Biochemist: The target is an Xcc1710-like domain-containing protein from Pseudomonadota: MKLHQTPRPTIPLITGFGDGYLQIGERRVTRSVLIGPGVLREDWGRSALAQLTSDDFADIVAMQVQILLLGTGPNQQFPHPSLLRTLIAAGIGVEVMDTLAAARTYNILVAEGRAVAAALLLPDAAP

The starting design is a 67-residue minibinder: GKEEELEEIAEEYVRRGLTPELTERLRELLREVRRERLGDDDVEETFAAYIPSPRTFLAYVRWLREQ

Modelled complex:
């Protein structure tokens, strides 16, 4: 029964894209999220790129993906490269784009069988 | 000026790649523009993060000019 005892990671897919939210499977996600093989973290990150720290990226190294897609919100933004240092040292390619582009790219790379994670920022709604 | 030249080199990188001469000019320009726009000159970490993808690097340069 060895073939049935090696669990395959669940790979969440982004099934919908809207203003201020992403549909991931049957979940509507309105806050920043980390997704990848065996990972769906709705408590990841912050509402804006400027609030991220190196600790937010530390868990991604453990996912052992080849590529991280960083979705930076409604507009493409570039973090200070020191925030990405541990990812780069681990050989993880980092691609930076707005969140919707990252979400679309994530689905494409998953369909291609690539080991990919997406860290997708969604800003908080204004009061 | 320097920012326009930096972007032109980034565009050439997307089209044809970089020669050693363009790479050295790129480093000089990137250092100067980062210092002016962001207050730092972390060129080597910037290269490590963003140079591997020519399209990402061009997007980075365009973003940098808006800071």
């Amino acid at each position: 029964m060895k073939l049935h005892q090696t669990p395959r990671p669940t790979i969440p897919l982004i099934t919908g894209f809207g203003d201020g939210y992403l549909q991931i499977g049957e979940r509507r996600v309105t806050r920043s999220v980390l997704i990848g093989p065996g990972v769906l973290r709705e408590d990841w990150g912050r509402s804006a790129l400027a609030q991220l720290t190196s600790d937010d990226f530390a868990d991604i190294v453990a996912m052992q993906v080849q590529i991280l897609l960083l979705g930076t919100g409604p507009n493409q933004q570039f973090p200070h490269p020191s925030l990405l240092r541990t990812l780069i040292a681990a050989g993880i390619g980092v691609e930076v784009m707005d969140t919707l582009a990252a979400a679309r790219t994530y689905n494409i790379l998953v369909a291609e069988g690539r080991a990919v994670a997406a860290a997708l920022l969604l800003p908080d709604a204004a009061p | 000026g320097k920012e326009e030249e930096l972007e032109e080199i980034a565009e050439e990188y997307v089209r044809r790649g970089l020669t050693p001469e363009l790479t050295e000019r790129l480093r000089e320009l990137l250092r100067e523009v980062r210092r002016e726009r962001l207050g730092d000159d972390d060129v080597e970490e910037t290269f490590a993060a963003y140079i591997p993808s020519p399209r990402t690097f061009l997007a980075y340069v365009r973003w940098l000019r808006e800071q």

Where do they meet?

Structural biologist: Binder helices 3 and 4 face the target's Q76 to H80 loop, the helical stretch from P81 to I88, and a strand carrying E95 and V96. Any lower-numbered residue we discuss is the binder's. All structures and binding outcomes here are computed, not measured.

Biochemist: Each round alters the template, our best design so far. What about E45D with T46A, in helix 3? E45 touches target P81 and S82 and forms a salt bridge with R85, while T46 grazes P81.

Structural biologist: The pair is predicted to stabilize the complex, and both enter the template. D45 keeps those contacts and A46 settles against P81, though binder D42 leaves target H80. Smaller side chains may fit better around the proline, but neither swap can be credited alone.

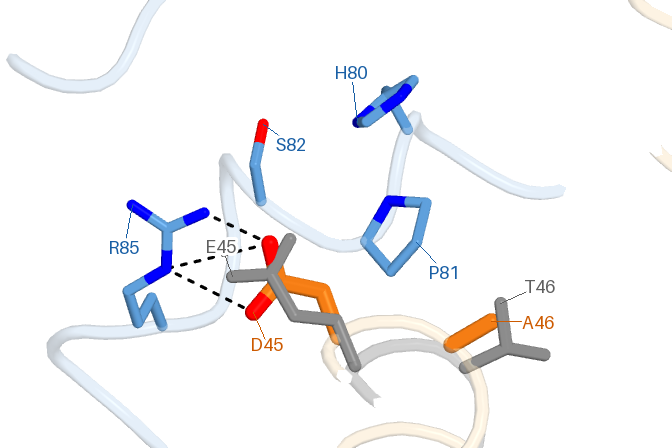
E45D and T46A beside target H80, P81, S82 and R85, with old side chains gray, new ones orange and target residues blue. Each close-up shows one of several predicted models, with close polar atoms joined by dashes; only those that persist from model to model count as bonds in the text.

Biochemist: In this template, D40 of helix 3 hydrogen-bonds to target H80. What does D40L do?

Structural biologist: Binding becomes far less likely, by the model. Leucine finds no lasting partner, and binder W63 loses its hydrogen bond to target Q77. D42 now bonds to H80, apparently without replacing what aspartate 40 provides.

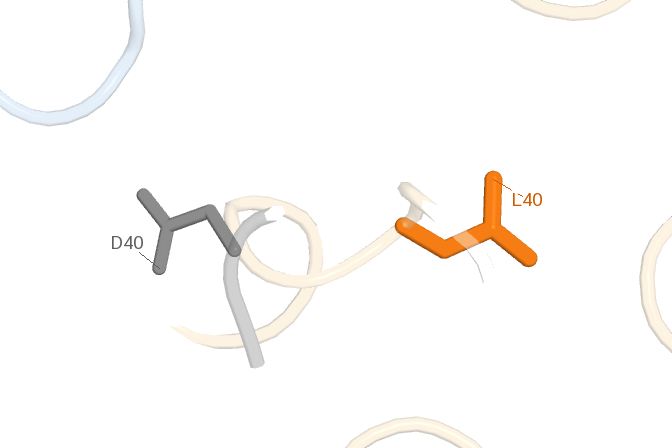
D40L, with the old binder laid onto the new pose.

Biochemist: And D45K with S53T? D45 pairs with target R85, and loop residue S53 brushes target E95.

Structural biologist: They are predicted to destabilize the complex severely, and the binder cannot be placed reliably. Lysine may repel R85, though threonine could contribute too.

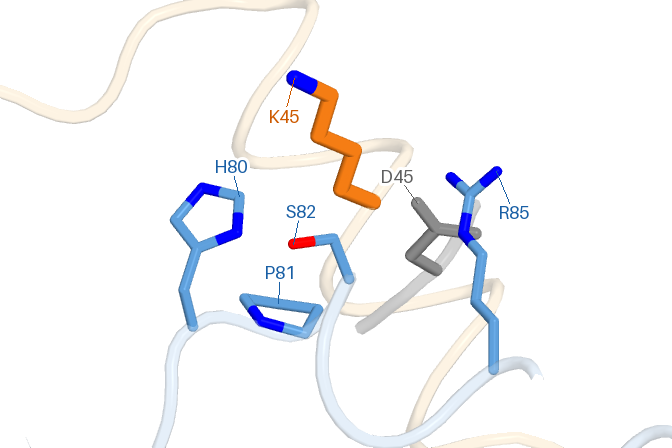
D45K near target H80, P81, S82 and R85.

Biochemist: Suppose D40, the partner of target H80, keeps its shape but loses its charge, as D40N?

Structural biologist: That design is less likely to bind, by the model. The pose changes and N40 has no stable contact. Since leucine also loses H80, the carboxylate probably matters in this template.

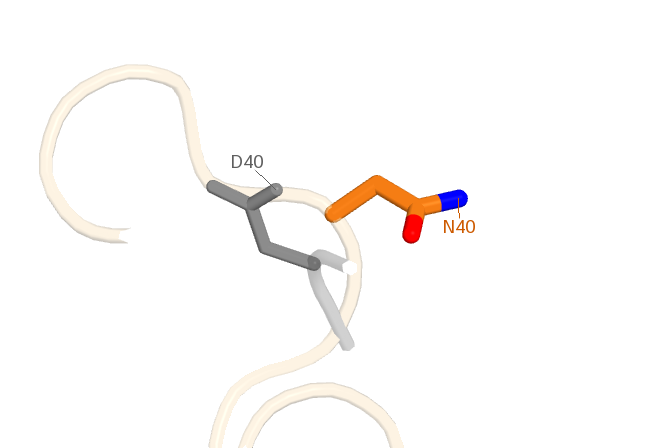
D40N, with the old binder superimposed on the new pose.

Biochemist: In helix 4, W63 lies against target Q77 and F78 and hydrogen-bonds to Q77. How does W63F fare?

Structural biologist: The predicted destabilization is large. Phenylalanine touches both residues but lacks the ring NH for that bond. Despite new packing elsewhere, the bonds from binder D40 to H80 and Y50 to the P79 backbone also disappear. Tryptophan's size and NH may both help seat the helix.

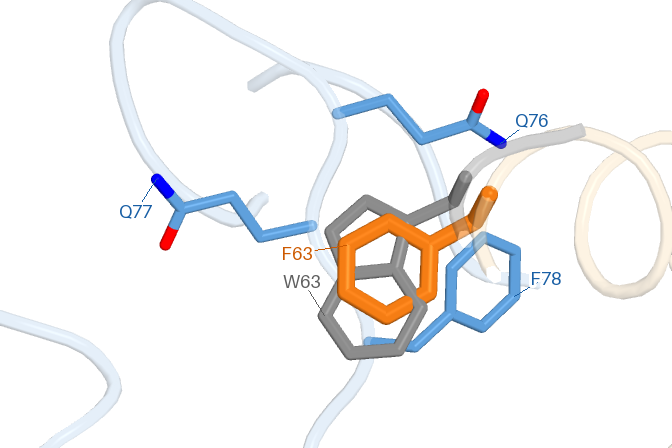
W63F beside target Q76, Q77 and F78.

Biochemist: Y60, a turn earlier, also rests on target F78. What happens with Y60D?

Structural biologist: By the model, it is much less likely to bind, and no convincing pose emerges. A short, charged side chain is presumably a poor replacement for a ring against phenylalanine.

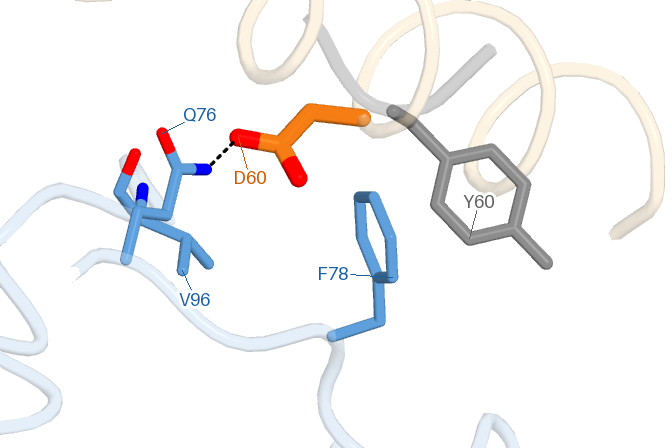
Y60D near target Q76, F78 and V96.

Biochemist: What if that ring facing F78 stays, with Y60F?

Structural biologist: This too is predicted to destabilize the complex. F60 still meets F78, and binder L38 and D42 gain contacts, but D40 loses H80 and D45 loses S82. The hydroxyl may influence the seating indirectly.

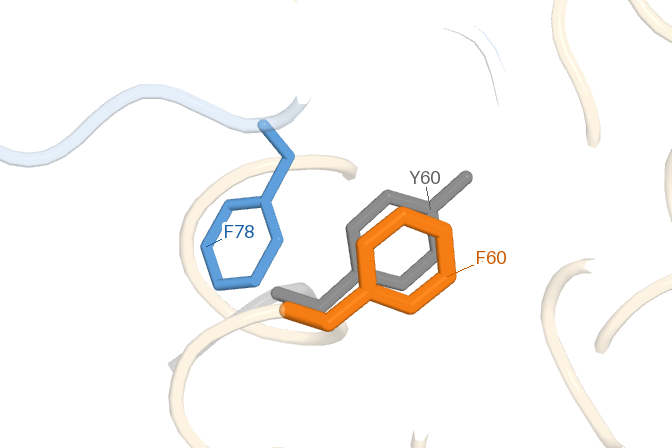
Y60F beside target F78.

Biochemist: Back in the loop, S53 only skims target E95. What about S53H?

Structural biologist: The model makes binding less likely. Histidine skims E95 just as lightly, so the contacts don't explain the loss.

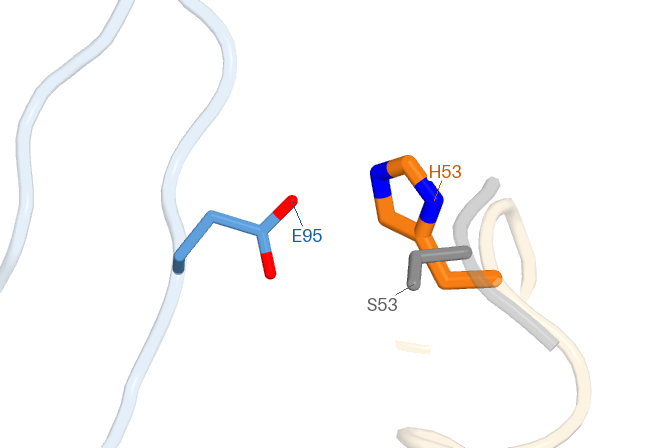
S53H near target E95.

Biochemist: Next come A59V and W63L in helix 4. A59 grazes target Q76 and F78, while W63 holds Q77 and F78.

Structural biologist: Together they are predicted to destabilize the complex greatly, leaving no trustworthy pose. Losing tryptophan is a plausible cause, given W63F, but valine might also crowd the target loop.

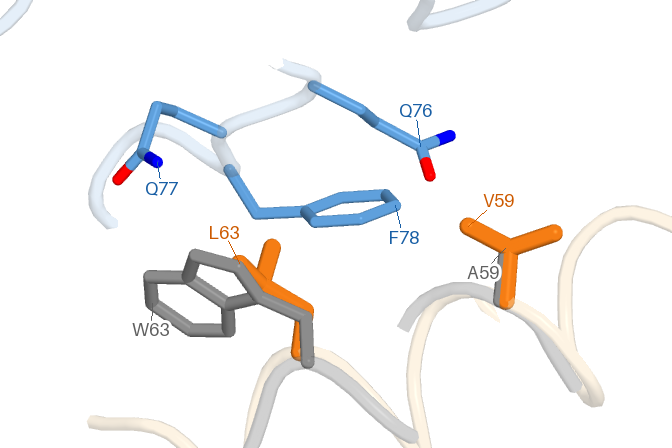
W63L and A59V laid onto the earlier design's pose, near target Q76, Q77 and F78.

Biochemist: And R34E with A59E? R34, in helix 2, lightly touches target H80 and P81, as A59 does Q76 and F78.

Structural biologist: This variant is far less likely to bind, by the model, and its placement is uncertain. A charge beside F78 could be costly, as could the reversal at 34; this round cannot separate them.

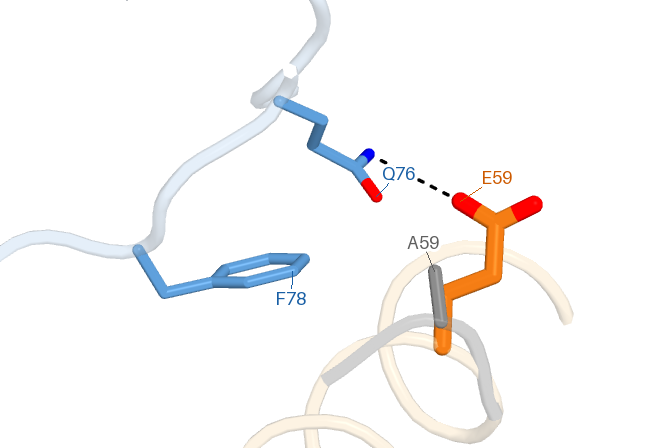
A59E beside target Q76 and F78.

Biochemist: A46 sits against target P81. What does A46L do there?

Structural biologist: A less stable complex is predicted. Leucine still touches P81, but hydrogen bonds from binder D40 to H80 and T56 to E95 are lost. Its bulk may nudge the binder aside.

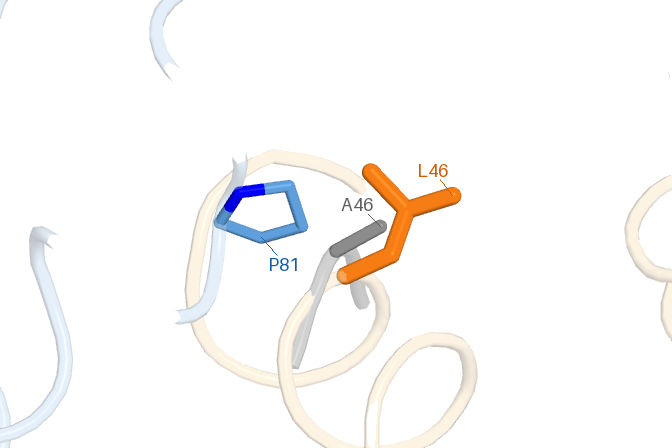
A46L beside target P81.

Biochemist: How about A49G with S53L? A49, in helix 3, brushes target P81, L84 and I88, and S53 brushes E95.

Structural biologist: The modelled likelihood of binding falls sharply, with no dependable pose. Glycine may loosen the helix, and leucine may suit the acidic E95 poorly. Either could be responsible.

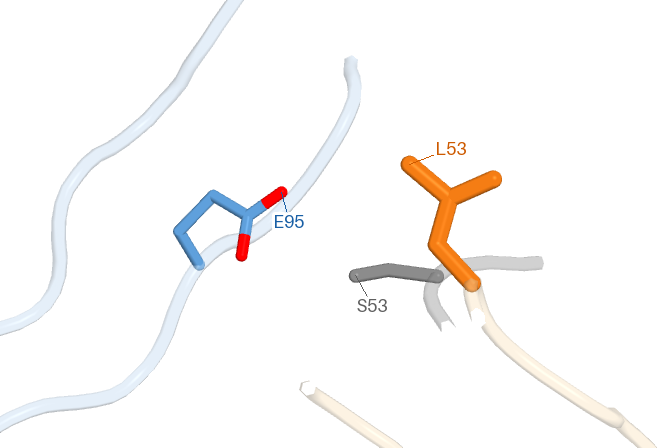
S53L laid onto the earlier design's pose, near target E95.

Biochemist: Y50, in helix 3, contacts target F78 and L84 and hydrogen-bonds to the P79 backbone. What follows from Y50F?

Structural biologist: Predicted stability is about unchanged, and the template keeps tyrosine. The bond goes while the packing stays, suggesting that the ring does most of the work.

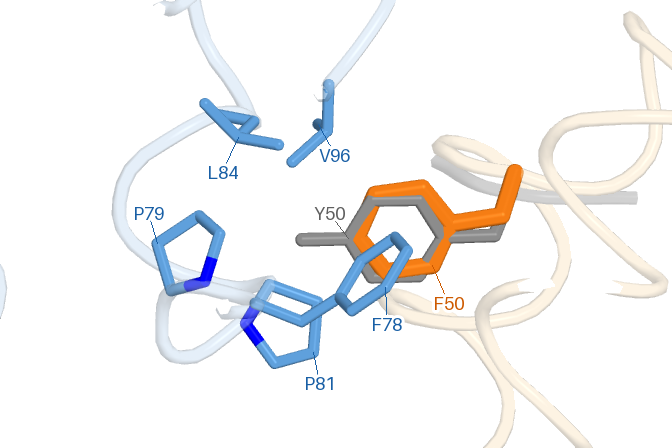
Y50F among target F78, P79, P81, L84 and V96.

Biochemist: D45 touches target P81 and S82 and has its salt bridge with R85. What about D45L?

Structural biologist: It is more likely to bind, by the model, so L45 joins the template. Leucine lies against P81, R85 and I88, while binder L38 gains H80 and P81, and D42 gains H80. The hydrogen bonds from D40, Y50 and W63 vanish. Broader nonpolar packing, perhaps including arginine's hydrocarbon stem, seems to outweigh the lost polar contacts.

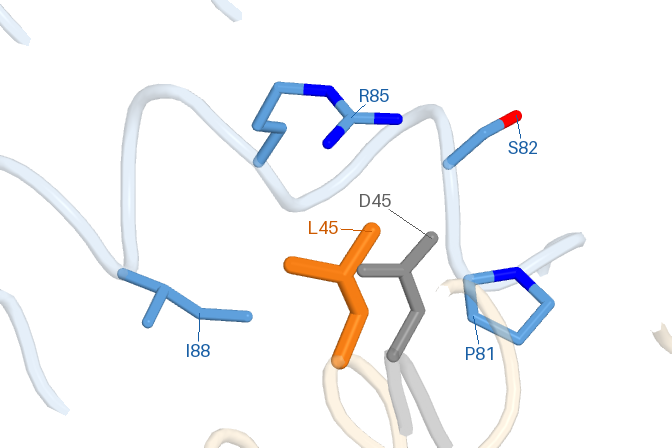
D45L among target P81, S82, R85 and I88.

Biochemist: Y60 still rests on target F78. How does Y60F behave in this template?

Structural biologist: Here it is predicted to destabilize the complex strongly. The F78 contact persists, binder A59 adds another, and Y50 regains its backbone bond, while D42 loses P81. Both templates favor tyrosine, but the contacts don't show why.

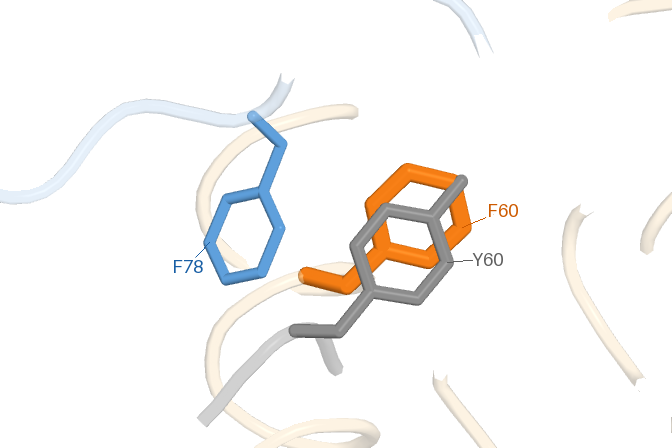
Y60F next to target F78.

Biochemist: D41, in helix 3, has no consistent target partner. What does D41E change?

Structural biologist: The design is about as likely to bind, by the model, so D41 stays. Glutamate reaches target R85 to form a salt bridge, whose benefit may be offset by giving up water and flexibility.

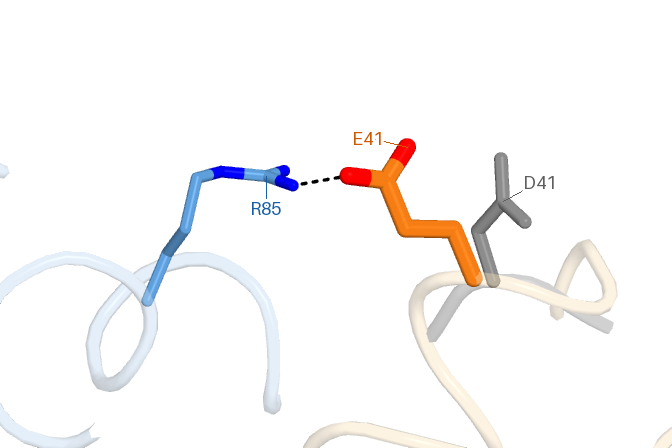
D41E near target R85.

Biochemist: Which design comes out best overall?

Structural biologist: The one carrying E45L and T46A relative to the start, reached by way of D45. By the model, it is far more likely to bind than the starting design, and its interface is confidently predicted.

Its sequence is: GKEEELEEIAEEYVRRGLTPELTERLRELLREVRRERLGDDDVELAFAAYIPSPRTFLAYVRWLREQ

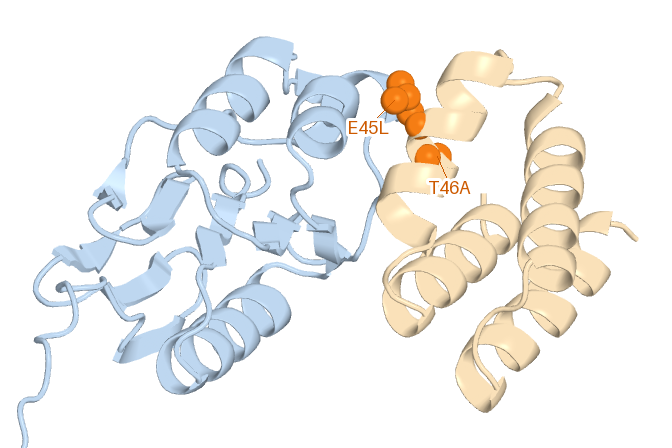
The final complex, with the target pale blue, the binder pale orange and side chains that differ from the start as orange spheres.

Biochemist: So what does this target want from a binder?

Structural biologist: The predictions favor aromatic rings around target F78. That means tryptophan at binder position 63, also touching Q77, and tyrosine at 60. Y50 also reaches target L84 and V96, and phenylalanine serves about equally in the template where it is tried.

Around target H80, P81 and I88, they favor close, largely nonpolar packing: leucine at 45, a small alanine at 46, L38 and D42 against H80 and P81, and A48 and A49 against I88.

They disfavor shrinking W63, removing Y60's hydroxyl or ring, leucine at 46, histidine at 53 and, at least alongside D45, neutralizing D40. Lysine at 45, glycine at 49 and larger residues at 59 are suspect, but appear only in paired swaps. Overall, the predictions favor a snug fit around F78 and P81 over an added salt bridge to R85.